Substitutions in a minibinder designed against a DUF2188 domain-containing protein

The target is a DUF2188 domain-containing protein from Pseudonocardiaceae.

Target sequence: MPHAPNKVIIEPITVNYTPDGPNWTITVTQGSKELKATEPGLIAARCRADQITEELEPDKHTRVVVHTLNGDPIEFTMAYLQARHGVSAAGLITQQRTNSPNYQY

Starting binder sequence: MSSEEYVQDFLDALFTLASGLGNPELAEKIQELYENAPKMSIKEIKKALIDLIKKLLKYFKENNISKKIYYFLKKILFKSFDEIISSN

In silico complex, binder last:
């Protein structure tokens, strides 16, 4: 009886998001491959990342993508959900502080 | 945005988080929920998401990770479901 074929080990794709002035730059890495793109917002950057990662690995059952903001997946998750749902971390930490930074995601 | 889109966004974000934190067991459970969600009622989805977020809280405690994201996810999730129910 034949065994299932050897599992192909697909290197995970990492998408790192960095603020870049008014824009967001993504760095997409898979093994030795590295691709960069710049978008005017975090949602647009995620859309570009989805396009690039789908092109790198079209089979979604083997596609493993890790999204990080400045290397931190927790920070990405919070920033992305804030952008999608219109709730900013600054809004939750009061905007009335005179020295509060303006967050633009 | 539809209720399905909000749920898909949350589950997608939770899946990438679990993967990035190196918890494949949790990532797999999230993927199962993501695939099953179109066949579930809104009440079933809400309960499953709450249970999932509680599992994340346990993981965060065990790994000394800030609970700020747990409260953030919980607040967003409940706000989204309230808006969807009210708009029906």
């Amino acid at each position: 009886m034949p065994h299932a074929p050897n599992k192909v080990i697909i290197e995970p794709i990492t998408v790192n998001y960095t603020p870049d002035g008014p824009n967001w730059t993504i760095t997409v890495t898979q093994g030795s491959k590295e691709l960069k793109a710049t978008e005017p917002g975090l949602i647009a950057a995620r859309c570009r990342a989805d396009q690039i990662t789908e092109e790198l690995e079209p089979d979604k059952h083997t596609r493993v993508v890790v999204h990080t903001l400045n290397g931190d997946p927790i920070e990405f998750t919070m920033a992305y959900l804030q952008a999608r749902h219109g709730v900013s971390a600054a809004g939750l930490i009061t905007q009335q502080r005179t020295n509060s930074p303006n967050y633009q995601y | 945005m539809s209720s399905e889109e909000y749920v898909q966004d949350f589950l997608d974000a939770l899946f990438t988080l679990a993967s990035g934190l190196g918890n494949p067991e949790l990532a797999e459970k999230i993927q199962e929920l993501y695939e099953n969600a179109p066949k579930m009622s809104i009440k079933e989805i809400k309960k499953a998401l709450i249970d999932l977020i509680k599992k994340l809280l346990k993981y965060f405690k065990e790994n000394n990770i800030s609970k700020k994201i747990y409260y953030f996810l919980k607040k967003i999730l409940f706000k989204s479901f309230d808006e969807i129910i009210s708009s029906n």

All structures and effects on affinity described here are computed predictions, not experimental measurements.

With the starting binder as the template, I65R leaves predicted affinity essentially unchanged. Binder Ile65 lies in a loop and only grazes target Ile74, as does the arginine. Binder Ile76 loses contact with target Leu81, at no evident cost. The substitution is not kept.

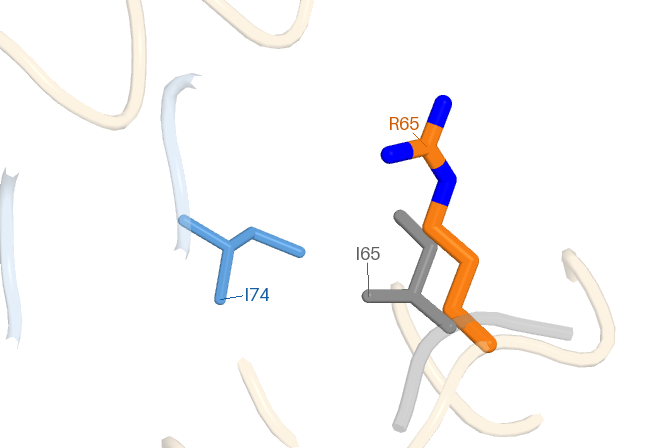
I65R beside target Ile74, with the old binder overlaid on the new pose, the old side chain in gray, the new one in orange and target residues in blue. Each close-up shows one of several predicted models, with close polar atoms joined by dashes; the text goes by what most predictions agree on, which may be fewer bonds.

Y6W/A13F/F72K lowers predicted affinity and is discarded. In the template, Tyr6 and Ala13 of helix 1 rest against target His85 and Leu81, respectively, and Phe72 of helix 4 covers target Met78, Leu81 and Gln82. The variant has no reliable pose. Crowding by the larger rings or a charge on this mostly nonpolar surface could be responsible.

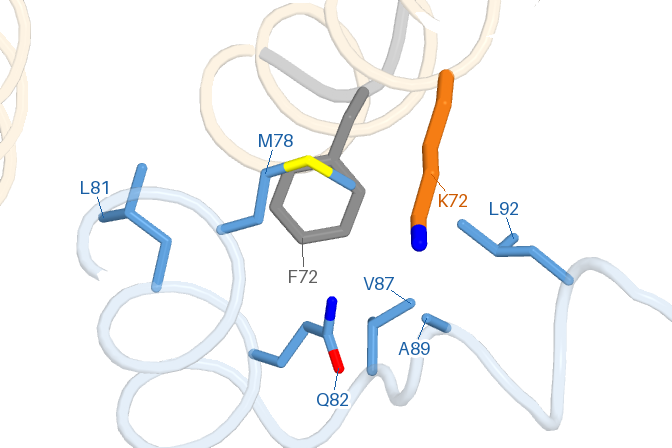
F72K near target Met78, Leu81 and Gln82, with the variant overlaid on the template's pose.

K68Y makes no appreciable difference to predicted affinity. Binder Lys68, in helix 4, lies against target Met78, and the tyrosine keeps this contact while also reaching target Gln96. The added contact brings no clear benefit, and the template stays the same.

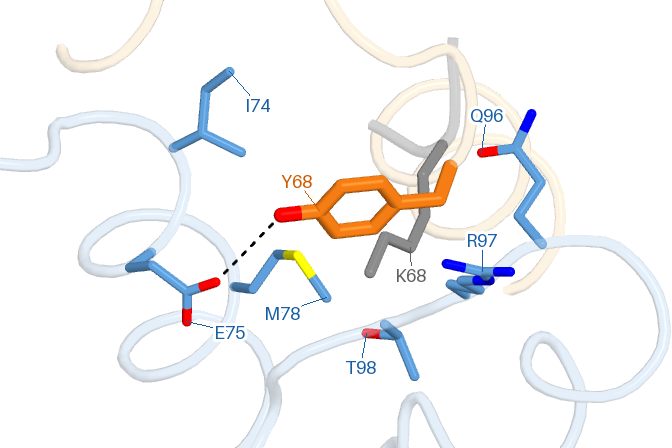
K68Y with target Met78 and Gln96.

Predicted affinity is lower for F10W/I65R, which is not retained. Binder Phe10, in helix 1, has no consistent target contact in the template, and the variant cannot be placed with confidence. Because I65R alone is neutral, the tryptophan is the likelier cause, perhaps by disturbing the packing of the binder's own helices.

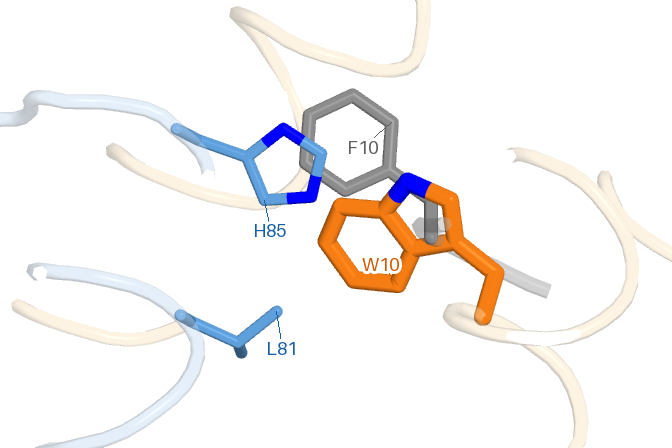
F10W near target Leu81 and His85.

D9M/A13T/F72L also gives lower predicted affinity and is set aside. Methionine cannot form the salt bridge that binder Asp9 makes with target Arg84. Threonine puts a branched, polar group where Ala13 meets target Leu81, and leucine offers less surface than Phe72 to target Met78, Leu81 and Gln82. Any of these could matter, and no dependable pose is available to distinguish them.

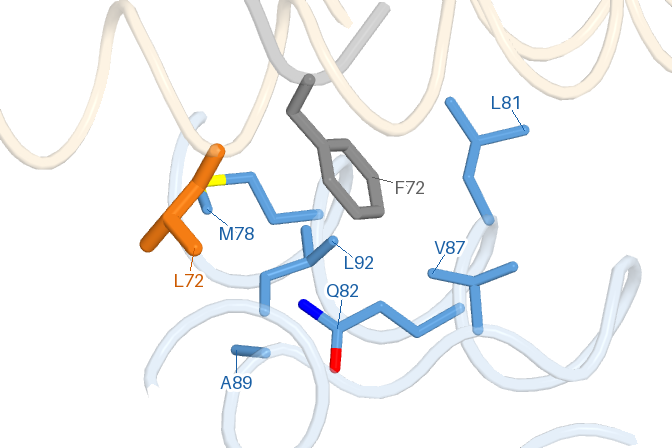
F72L near target Met78, Leu81 and Gln82, with the variant overlaid on the template's pose.

Y6F raises predicted affinity greatly, and this variant becomes the template. Both tyrosine and phenylalanine at this helix 1 position lie against target His85, so that contact does not explain the size of the effect. The only chemical change is removal of a hydroxyl, which suggests that this group is poorly accommodated here.

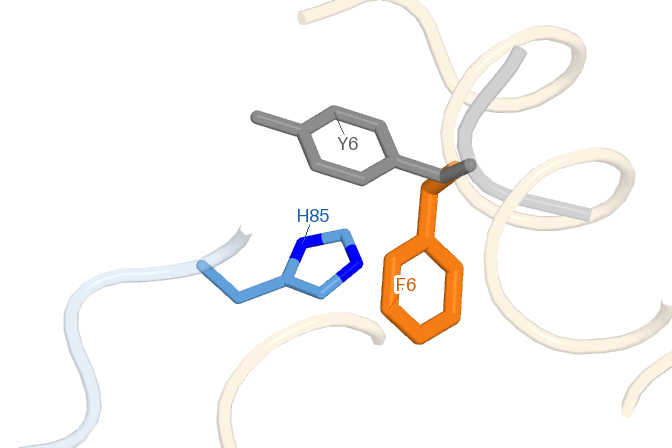
Y6F against target His85.

For D9N/I69D, predicted affinity is much lower than for the Y6F template, which is retained. Binder Asp9 pairs with target Arg84 and touches His85, and asparagine removes its charge. Binder Ile69, in helix 4, sits against target Ile74, Thr77 and Met78, a largely nonpolar patch where burying an aspartate should be costly. The variant's pose is uncertain, and the two effects cannot be separated.

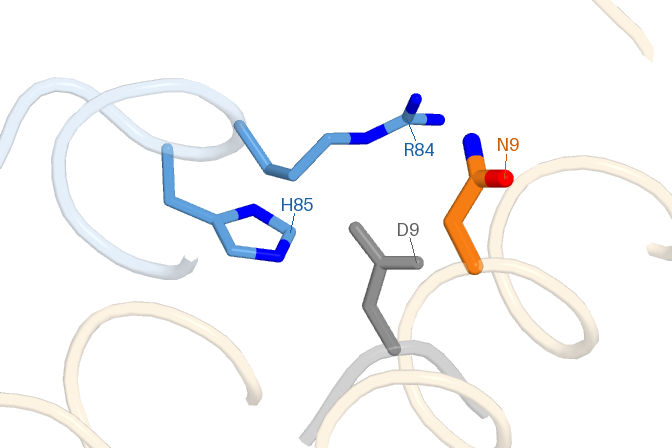
D9N near target Arg84 and His85.

D12L/L17H/Y34K sharply lowers predicted affinity and is dropped. In the template, Asp12 forms a salt bridge with target Arg46, Leu17 contacts target Ile74 and Thr77, and Tyr34 of helix 2 lies against target Met1 and Pro2. The variant thus gives up a charge pair and puts more polar side chains at packing sites, which may together explain why it has no well-defined pose.

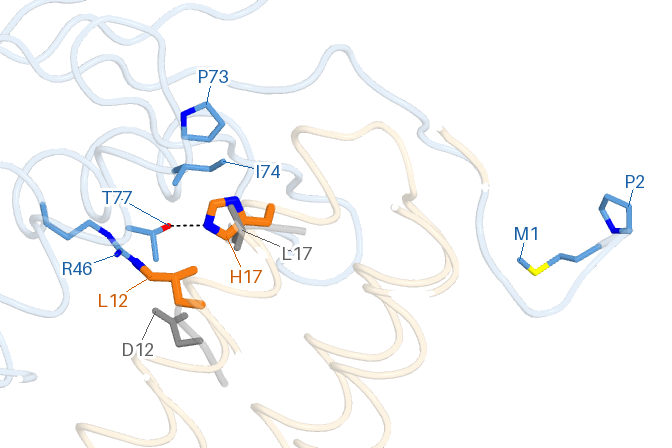
L17H and D12L with target Arg46, Ile74 and Thr77.

Predicted affinity is about the same with F6W/Q31M/K68F, so the template is unchanged. In a shifted pose, binder Trp6 stays against target His85 and adds a hydrogen bond to it, while Phe68 extends from target Met78 to Ala89 and Leu92. However, binder Met31 loses the contacts of Gln31 with target His3 and Ala4, including a hydrogen bond to the Ala4 backbone, and binder Met1 leaves His85. The gains and losses may cancel.

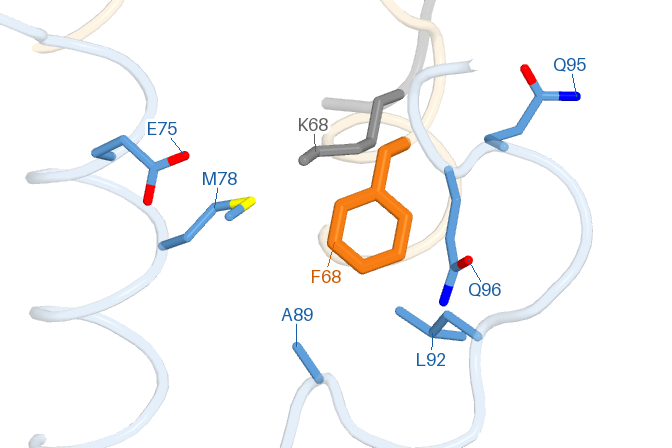
K68F with target Met78, Ala89 and Leu92.

E5D/T16S/G22Q has higher predicted affinity and is adopted as the template. Binder positions 5 and 22 make no persistent target contact before or after. In helix 1, Thr16 lies against target His67 and Phe76, whereas Ser16 hydrogen-bonds to the backbone of target Val65 and His67. A small hydroxyl side chain plausibly suits these exposed backbone groups of a strand, although serine is not tested alone. The pose also shifts: binder Asp9 gains a hydrogen bond to target His85, Phe10 reaches target Leu81, and Leu17 exchanges target Thr77 for Pro73.

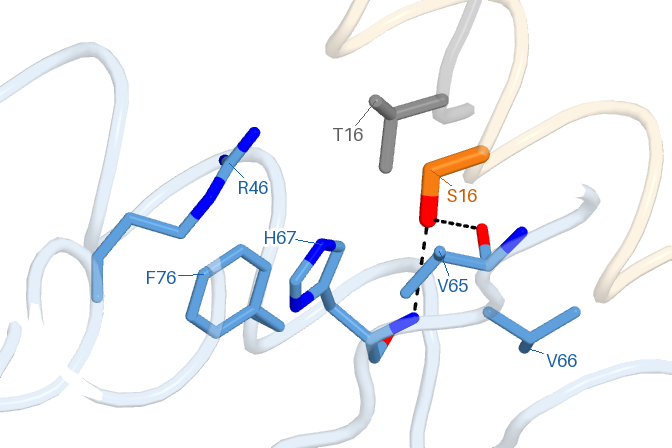
T16S beside target Val65, His67 and Phe76.

Q31F/F72H/L73N gives much lower predicted affinity and is not pursued. In the template, Gln31 only brushes target Met1, and Leu73 lightly touches target Thr77 and Leu81, while Phe72 is packed against target Met78, Leu81 and Gln82. No trustworthy pose emerges for the variant. Making adjacent hydrophobic residues of helix 4 polar could weaken both the interface and the binder's core.

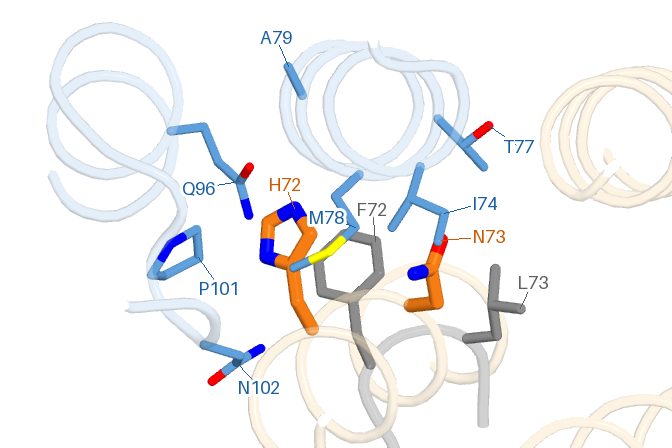
F72H and L73N near target Ile74, Thr77 and Met78, with the variant overlaid on the template's pose.

With P24V/Y34S, predicted affinity is higher, and both substitutions are carried forward. Binder Pro24, in helix 2, has no lasting target contact, but valine there meets target Val8. Binder Tyr34 no longer has a steady contact in this template, nor does the serine gain one. The new hydrophobic contact with the target's N-terminal helix is a plausible, though not isolated, source of the gain.

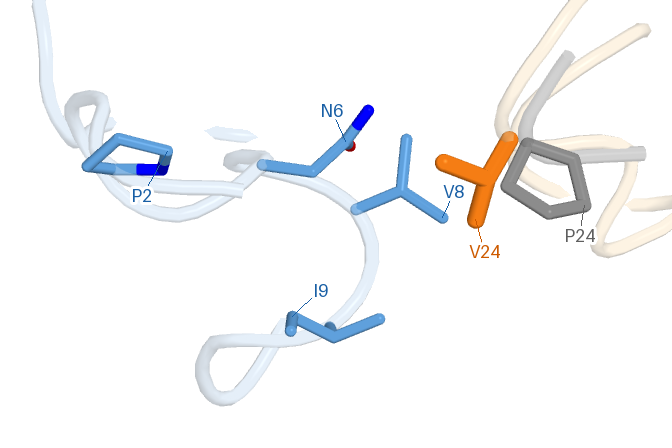
P24V near target Asn6, Val8 and Ile9.

M1Q/D9V/E28T lowers predicted affinity and is discarded. In the template, Asp9 lies against target Tyr80 and His85 and hydrogen-bonds to both. Valine cannot make these bonds and touches target Arg84 instead. Binder Gln1 loses the contact of Met1 with His85, and Thr28 loses the faint contact of Glu28 with target His3. Binder Ile76 regains target Leu81, apparently too little to compensate.

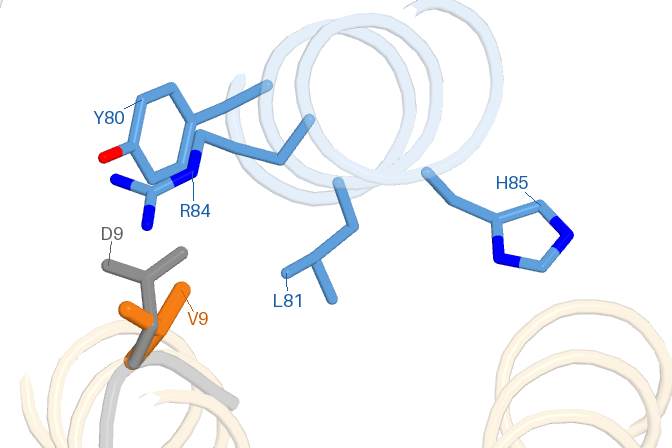
D9V with target Tyr80, Arg84 and His85.

Predicted affinity rises with F15L/S19A/E35R, which becomes the template. In helix 1, Leu15 packs against target Val64, which Phe15 only skims. Ala19 lightly touches target Ile9, Val64 and Val66, and its methyl may suit these nonpolar neighbors better than the serine hydroxyl. In helix 2, Arg35 reaches target His61, where Glu35 has no stable contact, and Ala27 now meets target Ile9. The gain cannot be assigned to one substitution, and it comes despite loss of the salt bridge between binder Asp12 and target Arg46.

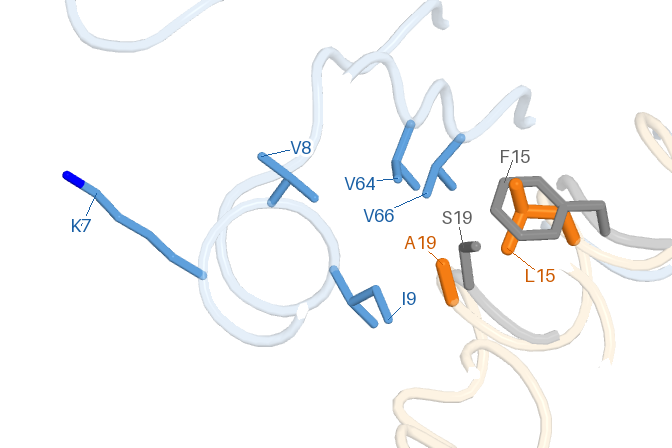
S19A and F15L beside target Ile9, Val64 and Val66.

D9V/G20A has far lower predicted affinity, and the template is kept. Binder Val9 again trades the hydrogen bonds to target Tyr80 and His85 for contact with Arg84. Gly20, in helix 1, just touches target Val66 and Pro73, and alanine sits more fully against both. The pose shifts, and although binder Ser16 gains a hydrogen bond to the target Val65 backbone, binder Leu15, Leu21 and Val24 lose target Val64, Ile74 and Ile9, respectively. The added methyl may act as a wedge, compounding the loss of Asp9.

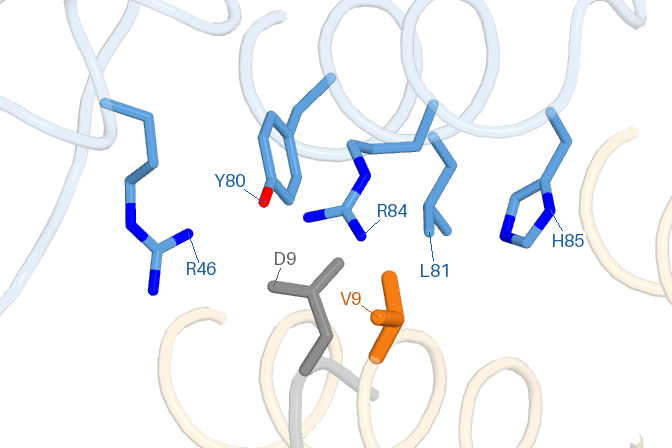
D9V near target Tyr80, Leu81, Arg84 and His85.

A27D lowers predicted affinity substantially and is not adopted. Binder Ala27, in helix 2, rests on target Ile9, and aspartate loses this contact, probably because a charge is unfavorable against an aliphatic side chain. In the shifted pose, binder Asp9, Phe10 and Leu15 lose their packing with target Tyr80, Leu81 and Val64, respectively. A salt bridge from Asp9 to target Arg84 and new contacts of binder Phe60 and Phe72 with target Ile74 and Val87 do not make up the difference.

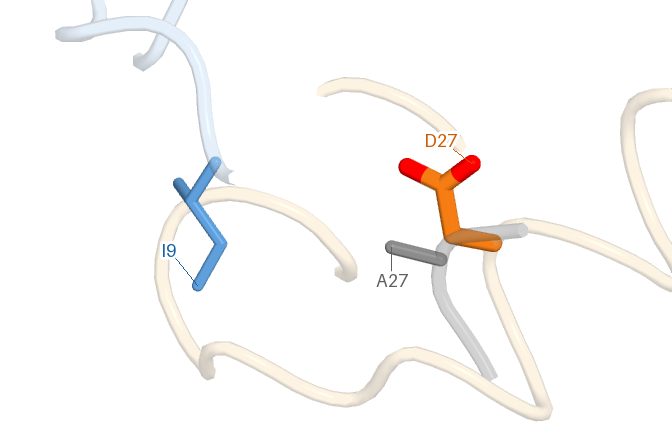
A27D beside target Ile9.

The best design overall carries E5D/Y6F/F15L/S16/S19A/G22Q/P24V/Y34S/E35R, where S16 results from T16S. Its interface is modelled with confidence, and its predicted affinity is much higher than that of the starting binder.

Final binder sequence: MSSEDFVQDFLDALLSLAAGLQNVELAEKIQELSRNAPKMSIKEIKKALIDLIKKLLKYFKENNISKKIYYFLKKILFKSFDEIISSN

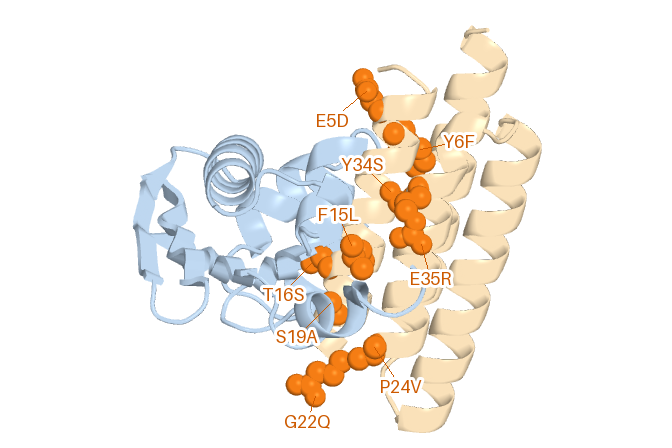
The final complex, with the target in pale blue, the binder in pale orange and side chains that differ from the start as orange spheres.

The predictions favor a binder that covers the target helix from Pro73 to His85 with hydrophobic side chains. Binder Leu17, Leu21 and Ile69 gather around target Ile74, Phe10, Ala13 and Phe72 around Leu81, and Phe6 and Ile76 against His85. At position 6, phenylalanine is strongly preferred to tyrosine. The favored polar contacts are those of binder Asp9 with target Tyr80 and His85 and of Ser16 with the target His67 backbone. Toward the target's strand and N-terminal helix, the predictions favor modest nonpolar side chains, with Leu15 on target Val64, Ala19 nearby, and Val24 and Ala27 on target Ile9. Binder Arg35 extends the interface to target His61.

The clearest thing to avoid is aspartate at binder position 27, and tryptophan at position 10 is probably unfavorable. Variants that replace Asp9, enlarge Ala13 or Gly20, put polar residues at 17 or 69, or replace Phe72 all have lower predicted affinity, although each carries other substitutions too. Arginine at 65 and aromatic residues at 68 offer no clear predicted advantage.